# Editing a nanobody against a Spo0E family phosphatase

The target is an aspartyl-phosphate phosphatase of the Spo0E family, from Paenibacillus.

Target sequence: MATHDEELFILQKVEELRLRLKRAVGTIKSLSDERVVKLSQELDSYILQLQKKNYLNRAKANNTKRIAKMTEGS

Starting nanobody, numbered sequentially along the chain: QLQLVESGGGLVQAGGSMRLSCAASGTTGYFIMGWHRQAPGKQRELVAKIVGDFTDEDDSVKGRFTISRDNTKNTVYLQMNSLKVEDTAVYYCAAVDLRSGGQMYWGQGTQVTVSS

All structures and binding outcomes here are computed predictions, untested by experiment.

## 1. D56H

What happens when D56H replaces an acid in the binder's CDR2 with an imidazole ring? Predicted binding is essentially unchanged, and the starting design remains the reference, the best so far, on which the next edit is made.

Binder Asp56 only grazes target Val25 and Gly26, whereas His56 rests against Gly26. Elsewhere, binder Tyr30, Ile32 and Phe54 gain contacts while Leu46 and Lys49 lose some, so the changes may cancel.

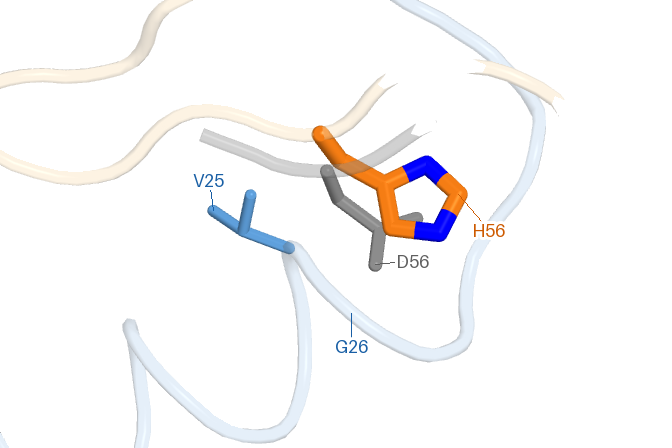
D56H, with the old side chain in gray, the new one in orange, and target Val25 and Gly26 in blue. Throughout, dashed lines are the polar contacts of just the one model drawn; the text follows the consensus of the predictions, so the two can differ.

## 2. G34D

How does CDR1 respond when G34D puts a carboxylate where there was no side chain? The variant scores far below the reference.

Binder Gly34 lies just within reach of target Leu31, and with aspartate there the complex cannot be reliably modelled. Crowding is a likely cause, perhaps compounded by the cost of stripping water from a charge beside a leucine.

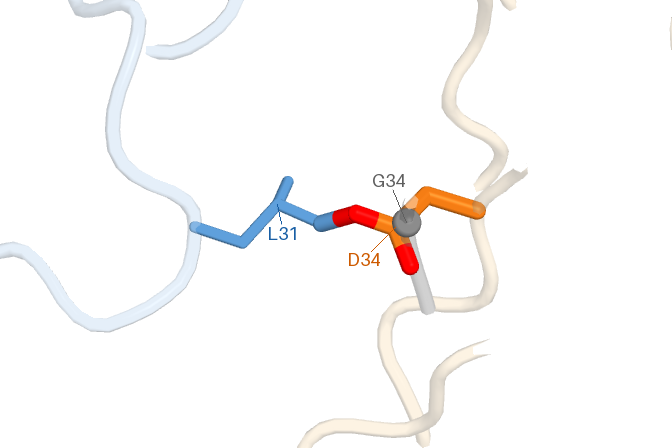
G34D beside target Leu31.

## 3. I32Y and V96F

What if I32Y and V96F bring aromatic rings into CDR1 and CDR3? Together they are expected to hurt binding.

In the reference, binder Ile32 lies against target Leu31 and Val37, and binder Val96 against target Leu31 and Ser32. The variant has no dependable placement. The rings may be too bulky for the space around Leu31, but neither edit can be blamed individually.

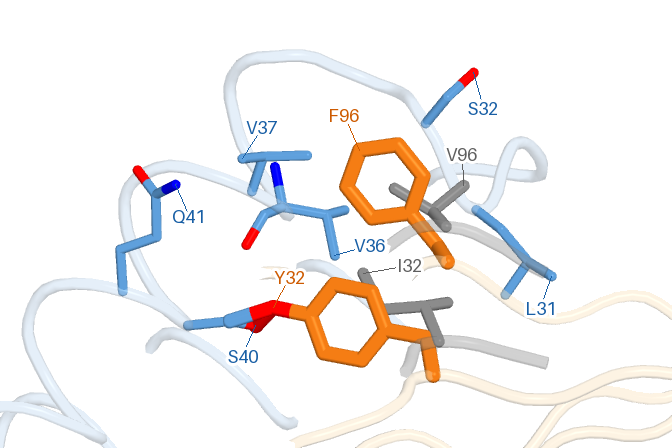
I32Y and V96F with target Leu31, Ser32, Val36, Val37, Ser40 and Gln41.

## 4. M104F

Does shape matter when M104F exchanges one hydrophobic CDR3 residue for another? Predicted affinity is lower.

Binder Met104 leans on target Leu31, while the phenylalanine variant yields no trustworthy complex. Methionine can bend around a neighbour, and a rigid ring may be unable to reproduce that fit.

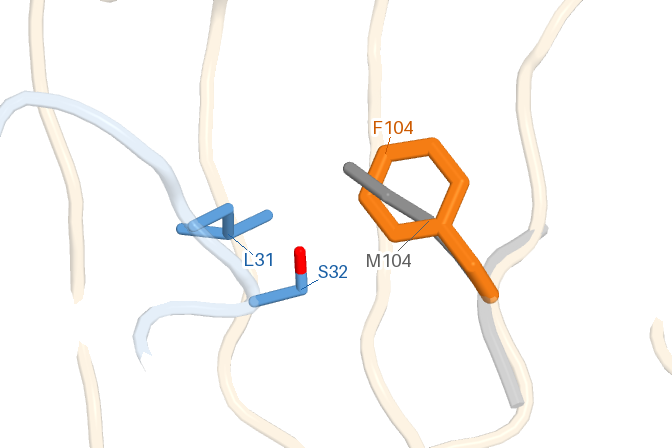
M104F, overlaid on the reference pose, near target Leu31 and Ser32.

## 5. D56G

What follows when D56G removes this CDR2 side chain altogether? The design scores level with the reference, which stays in place.

Binder Asp56 brushes target Val25 and Gly26, and Gly56 keeps only a faint touch on Val25. With histidine and glycine both neutral, the position seems to contribute little in this setting.

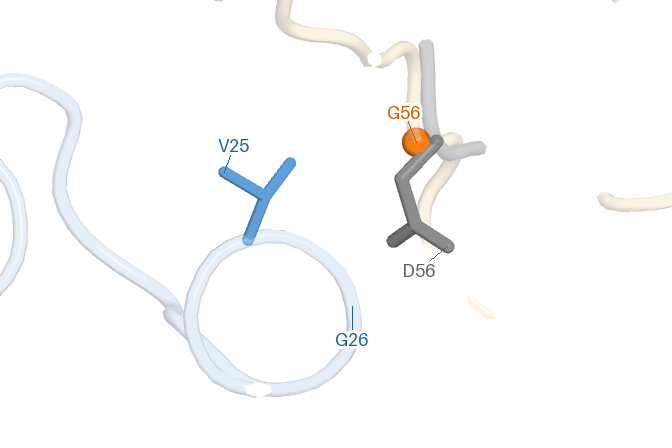
D56G next to target Val25 and Gly26.

## 6. F54R

How does the design fare when F54R trades a CDR2 ring for a positive charge? Predicted binding is sharply reduced.

Binder Phe54 covers target Arg18, Leu21 and Lys22 along a helix. No convincing arrangement emerges with arginine. A phenyl ring suits leucine and the hydrocarbon stems of the basic residues, whereas arginine probably sacrifices that packing and is repelled by their charged tips.

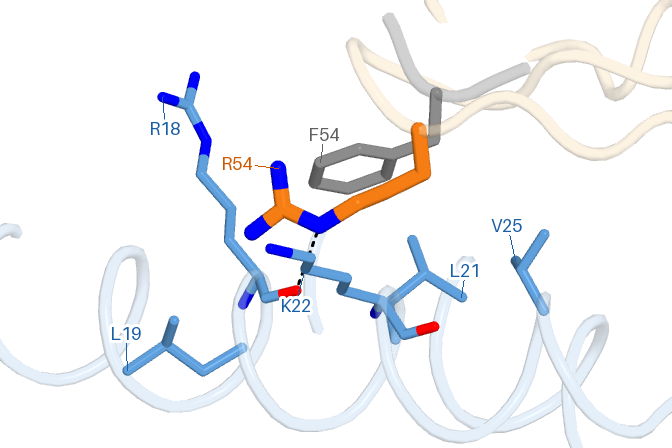
F54R among target Arg18, Leu19, Leu21, Lys22 and Val25.

## 7. G34N

What does an uncharged amide do in CDR1, as in G34N? It scores far below the reference.

The glancing contact of binder Gly34 with target Leu31 gives way to an uncertain complex. Since asparagine and aspartate both do badly, charge alone cannot be the explanation. Lack of room, or a poor environment for polar groups, would fit both results.

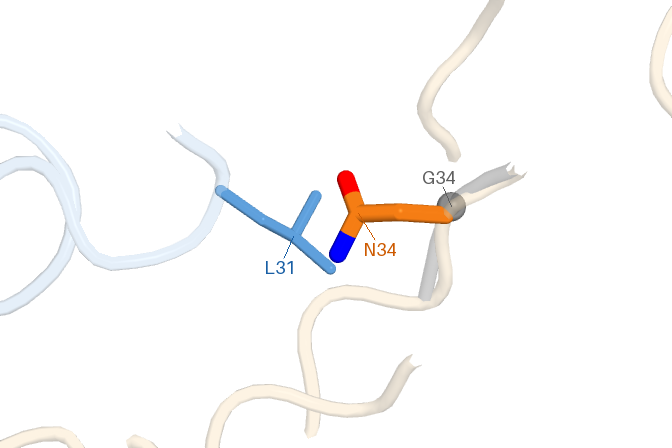
G34N, superimposed on the reference pose, beside target Leu31.

## 8. A94V

Do the two extra methyl groups of A94V make a difference at the base of CDR3? They do: the variant is inferior by the score.

Binder Ala94 scarcely reaches target Leu31, and valine leaves the binding mode unresolved. A light contact need not mean a cavity waiting to be filled, and the branched side chain may crowd its surroundings.

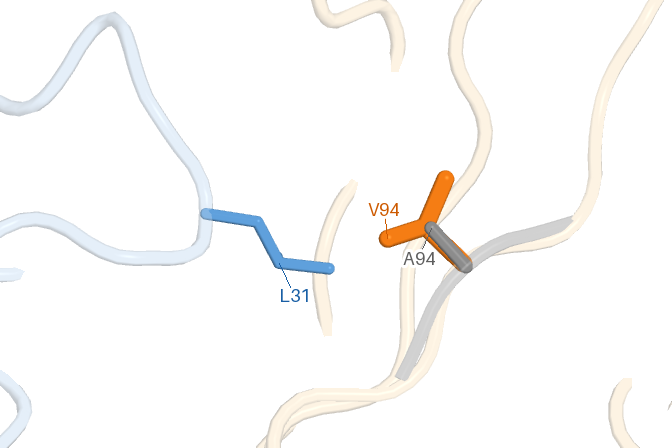
A94V, placed on the reference pose, near target Leu31.

## 9. A94M

And what of a longer, unbranched side chain, with A94M? Predicted affinity is much lower.

Again the slight touch of binder Ala94 on target Leu31 is replaced by a complex too uncertain to interpret. Flexibility does not rescue the added volume, which suggests that this position needs to stay small.

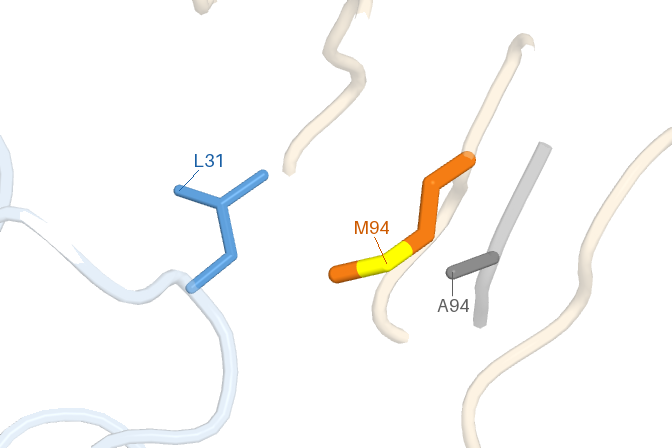
A94M with target Leu31.

## 10. G101S

What changes when G101S adds a small polar side chain to CDR3? Predicted binding is about the same, and the edit is not kept.

Binder Gly101 skims target Gln41, and Ser101 makes no lasting contact with the target. There appears to be little to gain or lose from this swap at the rim.

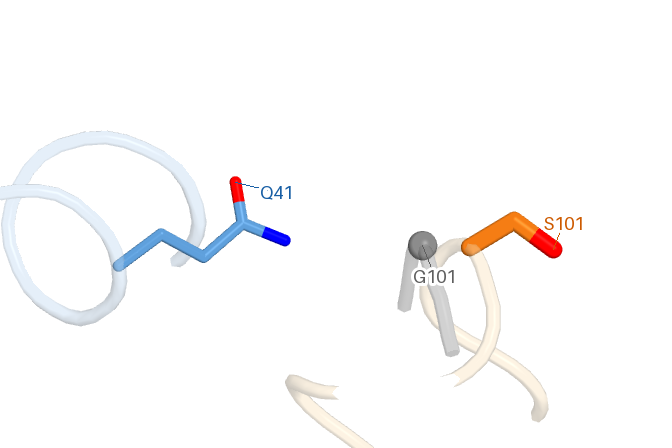
G101S near target Gln41.

## 11. F54Y

Does a single hydroxyl matter, added to the CDR2 ring by F54Y? The edit is expected to hurt.

Binder Phe54 sits on target Arg18, Leu21 and Lys22, but the tyrosine variant cannot be placed with confidence. As with arginine, a longer side chain with a polar tip may be ill suited to this patch, even when the ring is preserved.

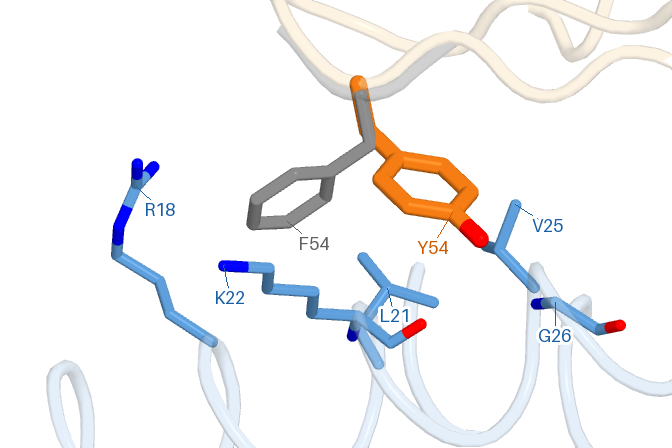
F54Y, overlaid on the reference pose, with target Arg18, Leu21, Lys22, Val25 and Gly26.

## 12. G52R

What happens when G52R gives CDR2 a long, positively charged side chain? Predicted binding is improved, and this design becomes the reference.

Binder Gly52 has no consistent target contact. Arg52 lies against target Leu43 and forms a salt bridge with Asp44, which loses its bridge to binder Arg99. Binder Asp56 also settles against target Gly26. The new interactions apparently outweigh both the lost bridge and the nearby like charge of target Arg18.

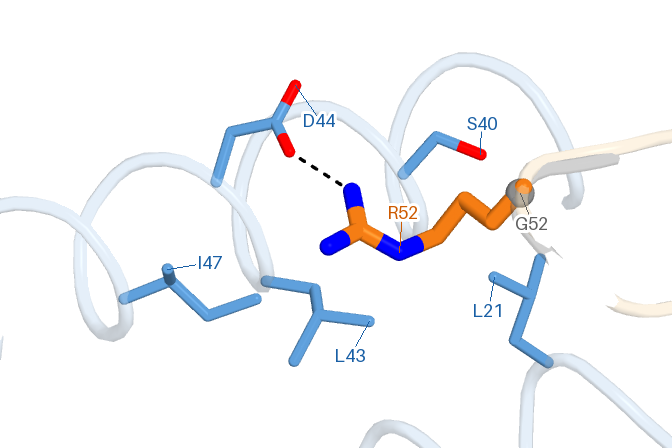
G52R with target Leu21, Ser40, Leu43, Asp44 and Ile47.

## 13. D53E

What is one methylene worth when D53E lengthens the neighbouring CDR2 acid? The variant scores above the reference and replaces it, carrying G52R along.

Binder Asp53 already forms a salt bridge with target Arg18, and Glu53 does too, so the contacts alone do not explain the gain. The longer chain may let the charges meet with less strain.

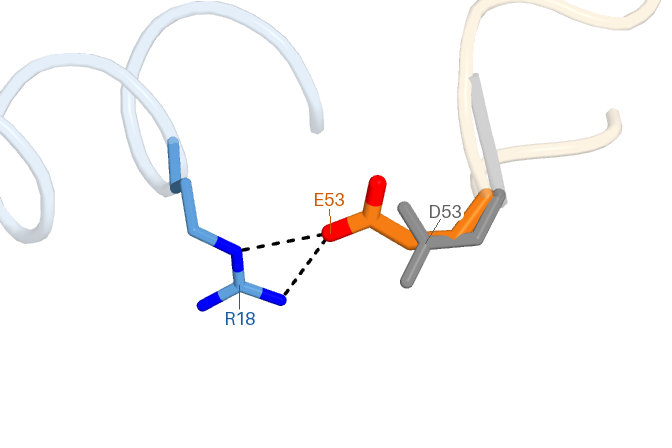
D53E beside target Arg18.

## 14. F54I and A95S

How do F54I in CDR2 and A95S in CDR3 act together? Predicted affinity is lower, and both are dropped.

Binder Ile54 keeps the ring's contacts with target Leu21 and Lys22, but meets Val25 instead of Arg18. Binder Ser95, like the alanine, hardly touches target Leu31. Packing is also lost between binder Arg52 and target Leu21, and between binder Asp56 and target Gly26. Losing the broad ring is a plausible cause, though the serine's share is unknown.

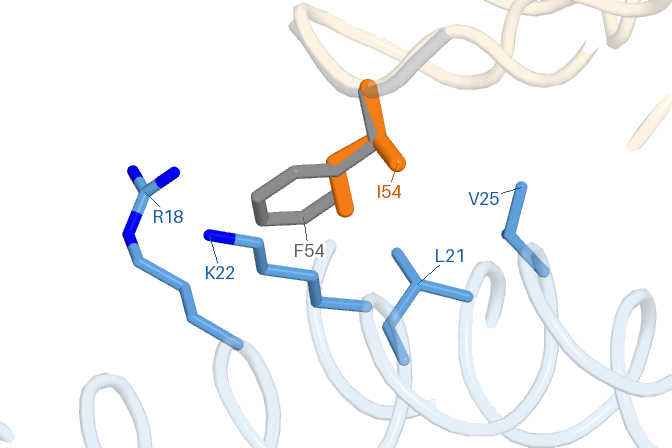
F54I among target Arg18, Leu21, Lys22 and Val25.

## 15. V51L and V96H

What comes of replacing two valines, with V51L in CDR2 and V96H in CDR3? The pair is superior by the score, and both edits join the reference.

Binder Leu51 holds on to target Leu21 and Val25 but gives up Val36, which binder Leu98 now contacts. Binder His96 meets target Leu31 and Ser32 as valine did. Meanwhile binder Ile32 leaves target Val37, and binder Arg52 leaves target Leu21. This reshuffling offers no clear explanation, and the credit cannot be divided between the edits.

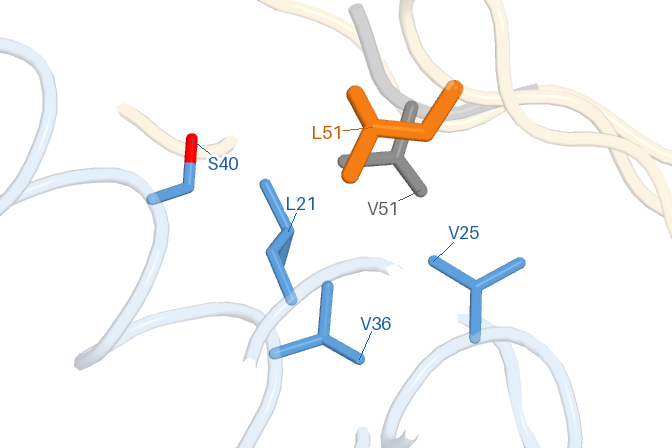
V51L with target Leu21, Val25, Val36 and Ser40.

## 16. K49W

What if K49W puts an indole in place of a CDR2 lysine? Predicted binding is roughly unchanged, so the reference keeps lysine.

Binder Lys49 lies against target Val25 and Ile28 and hydrogen bonds to their backbone. Trp49 instead rests on target Leu21 and Val25, and the binder shifts. Its His36 gains a hydrogen bond to the target's Leu31 backbone, and its Ile32 and Glu45 reach target Ser40 and Lys29 respectively. Binder Leu51 and Arg52 lose packing. Similar outcomes can thus conceal different interfaces.

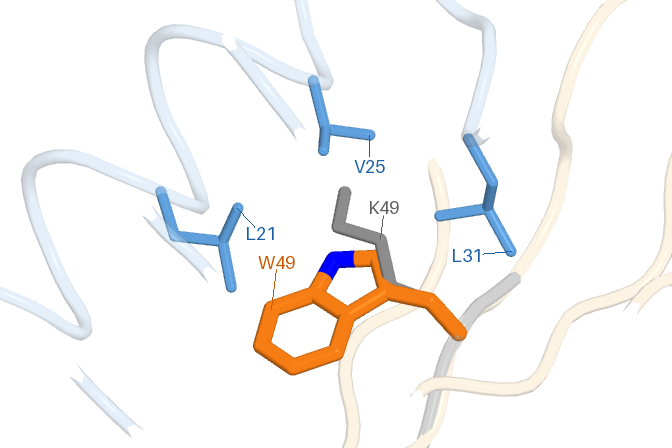
K49W, with the old binder overlaid on the new pose, near target Leu21, Val25 and Leu31.

## 17. K49V

How does a short, branched side chain fare there, with K49V? Predicted binding is greatly reduced.

Valine cannot supply the side-chain hydrogen bonds that binder Lys49 makes to the backbone of target Val25 and Ile28, and no reliable complex emerges. Tryptophan also gives up those bonds, but may be large enough to compensate in a way valine cannot.

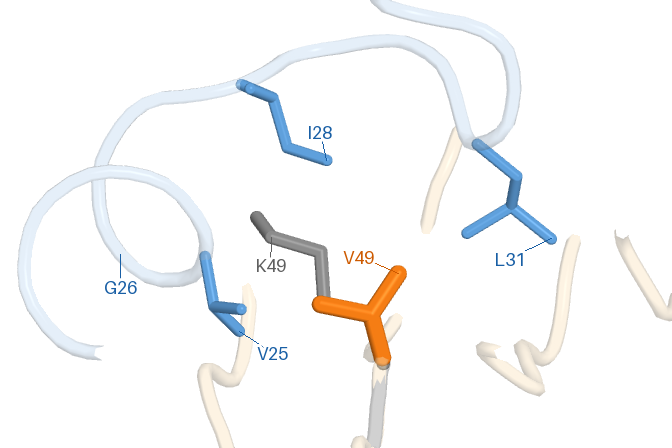
K49V, superimposed on the reference pose, with target Val25, Gly26, Ile28 and Leu31.

## 18. I32H

What does I32H do by putting a polar ring at a hydrophobic CDR1 position? Predicted affinity is higher, and the edit is kept.

Binder Ile32 simply rests on target Leu31. His32 retains that contact and adds a hydrogen bond to the Leu31 backbone, a likely source of the gain, since loops often leave backbone groups available. Binder Lys49 moves its packing from target Val25 and Ile28 to Lys29, Ser30 and Leu31 while keeping its hydrogen bonds, and binder Leu46 loses touch with Leu31.

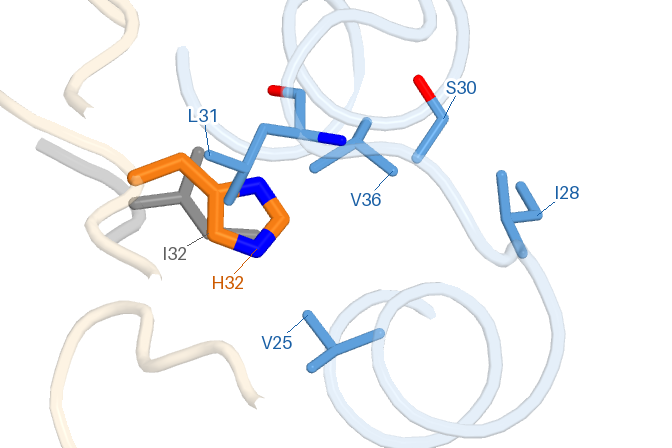
I32H with target Val25, Ile28, Ser30, Leu31 and Val36.

## What this target wants

The best design overall carries I32H, V51L, G52R, D53E and V96H. It scores far above the start, and its interface is predicted with confidence.

Final sequence: QLQLVESGGGLVQAGGSMRLSCAASGTTGYFHMGWHRQAPGKQRELVAKILREFTDEDDSVKGRFTISRDNTKNTVYLQMNSLKVEDTAVYYCAAHDLRSGGQMYWGQGTQVTVSS

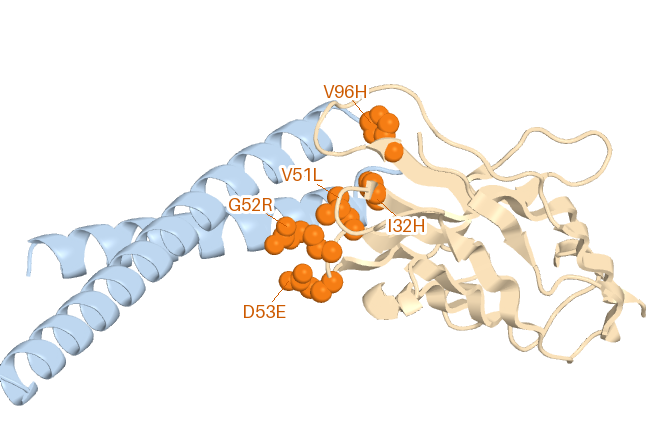
The final complex, with the target in pale blue, the binder in pale orange, and side chains that differ from the start as orange spheres.

The predictions favor a close fit around the target loop from Ile28 to Ser32. Binder His32, His36 and the flexible Met104 surround target Leu31, with binder Leu46 and His96 on its flanks. Side chains that hydrogen bond to the target's backbone suit this region, as binder His32 and Lys49 illustrate.

Along the helices, they favor nonpolar packing bordered by complementary charges. Binder Leu51 and Phe54 cover target Leu21 and Val25, and binder Leu98 lies on target Val37 and Ser40, with backbone hydrogen bonds linking binder Leu98 and Arg99 to target Gln41. Binder Arg52 pairs with target Asp44, and binder Glu53 with target Arg18. The edits giving Leu51 and His96 are supported only as a pair.

In the binder, the predictions argue against enlarging Gly34 or Ala94, shortening Lys49 to valine, putting phenylalanine at 104, combining Tyr32 with Phe96, or exchanging Phe54 for arginine or tyrosine. Positions 56 and 101 appear tolerant of the edits tried, although binder Asp56 forms a salt bridge with target Lys29 in the final model and may matter more there.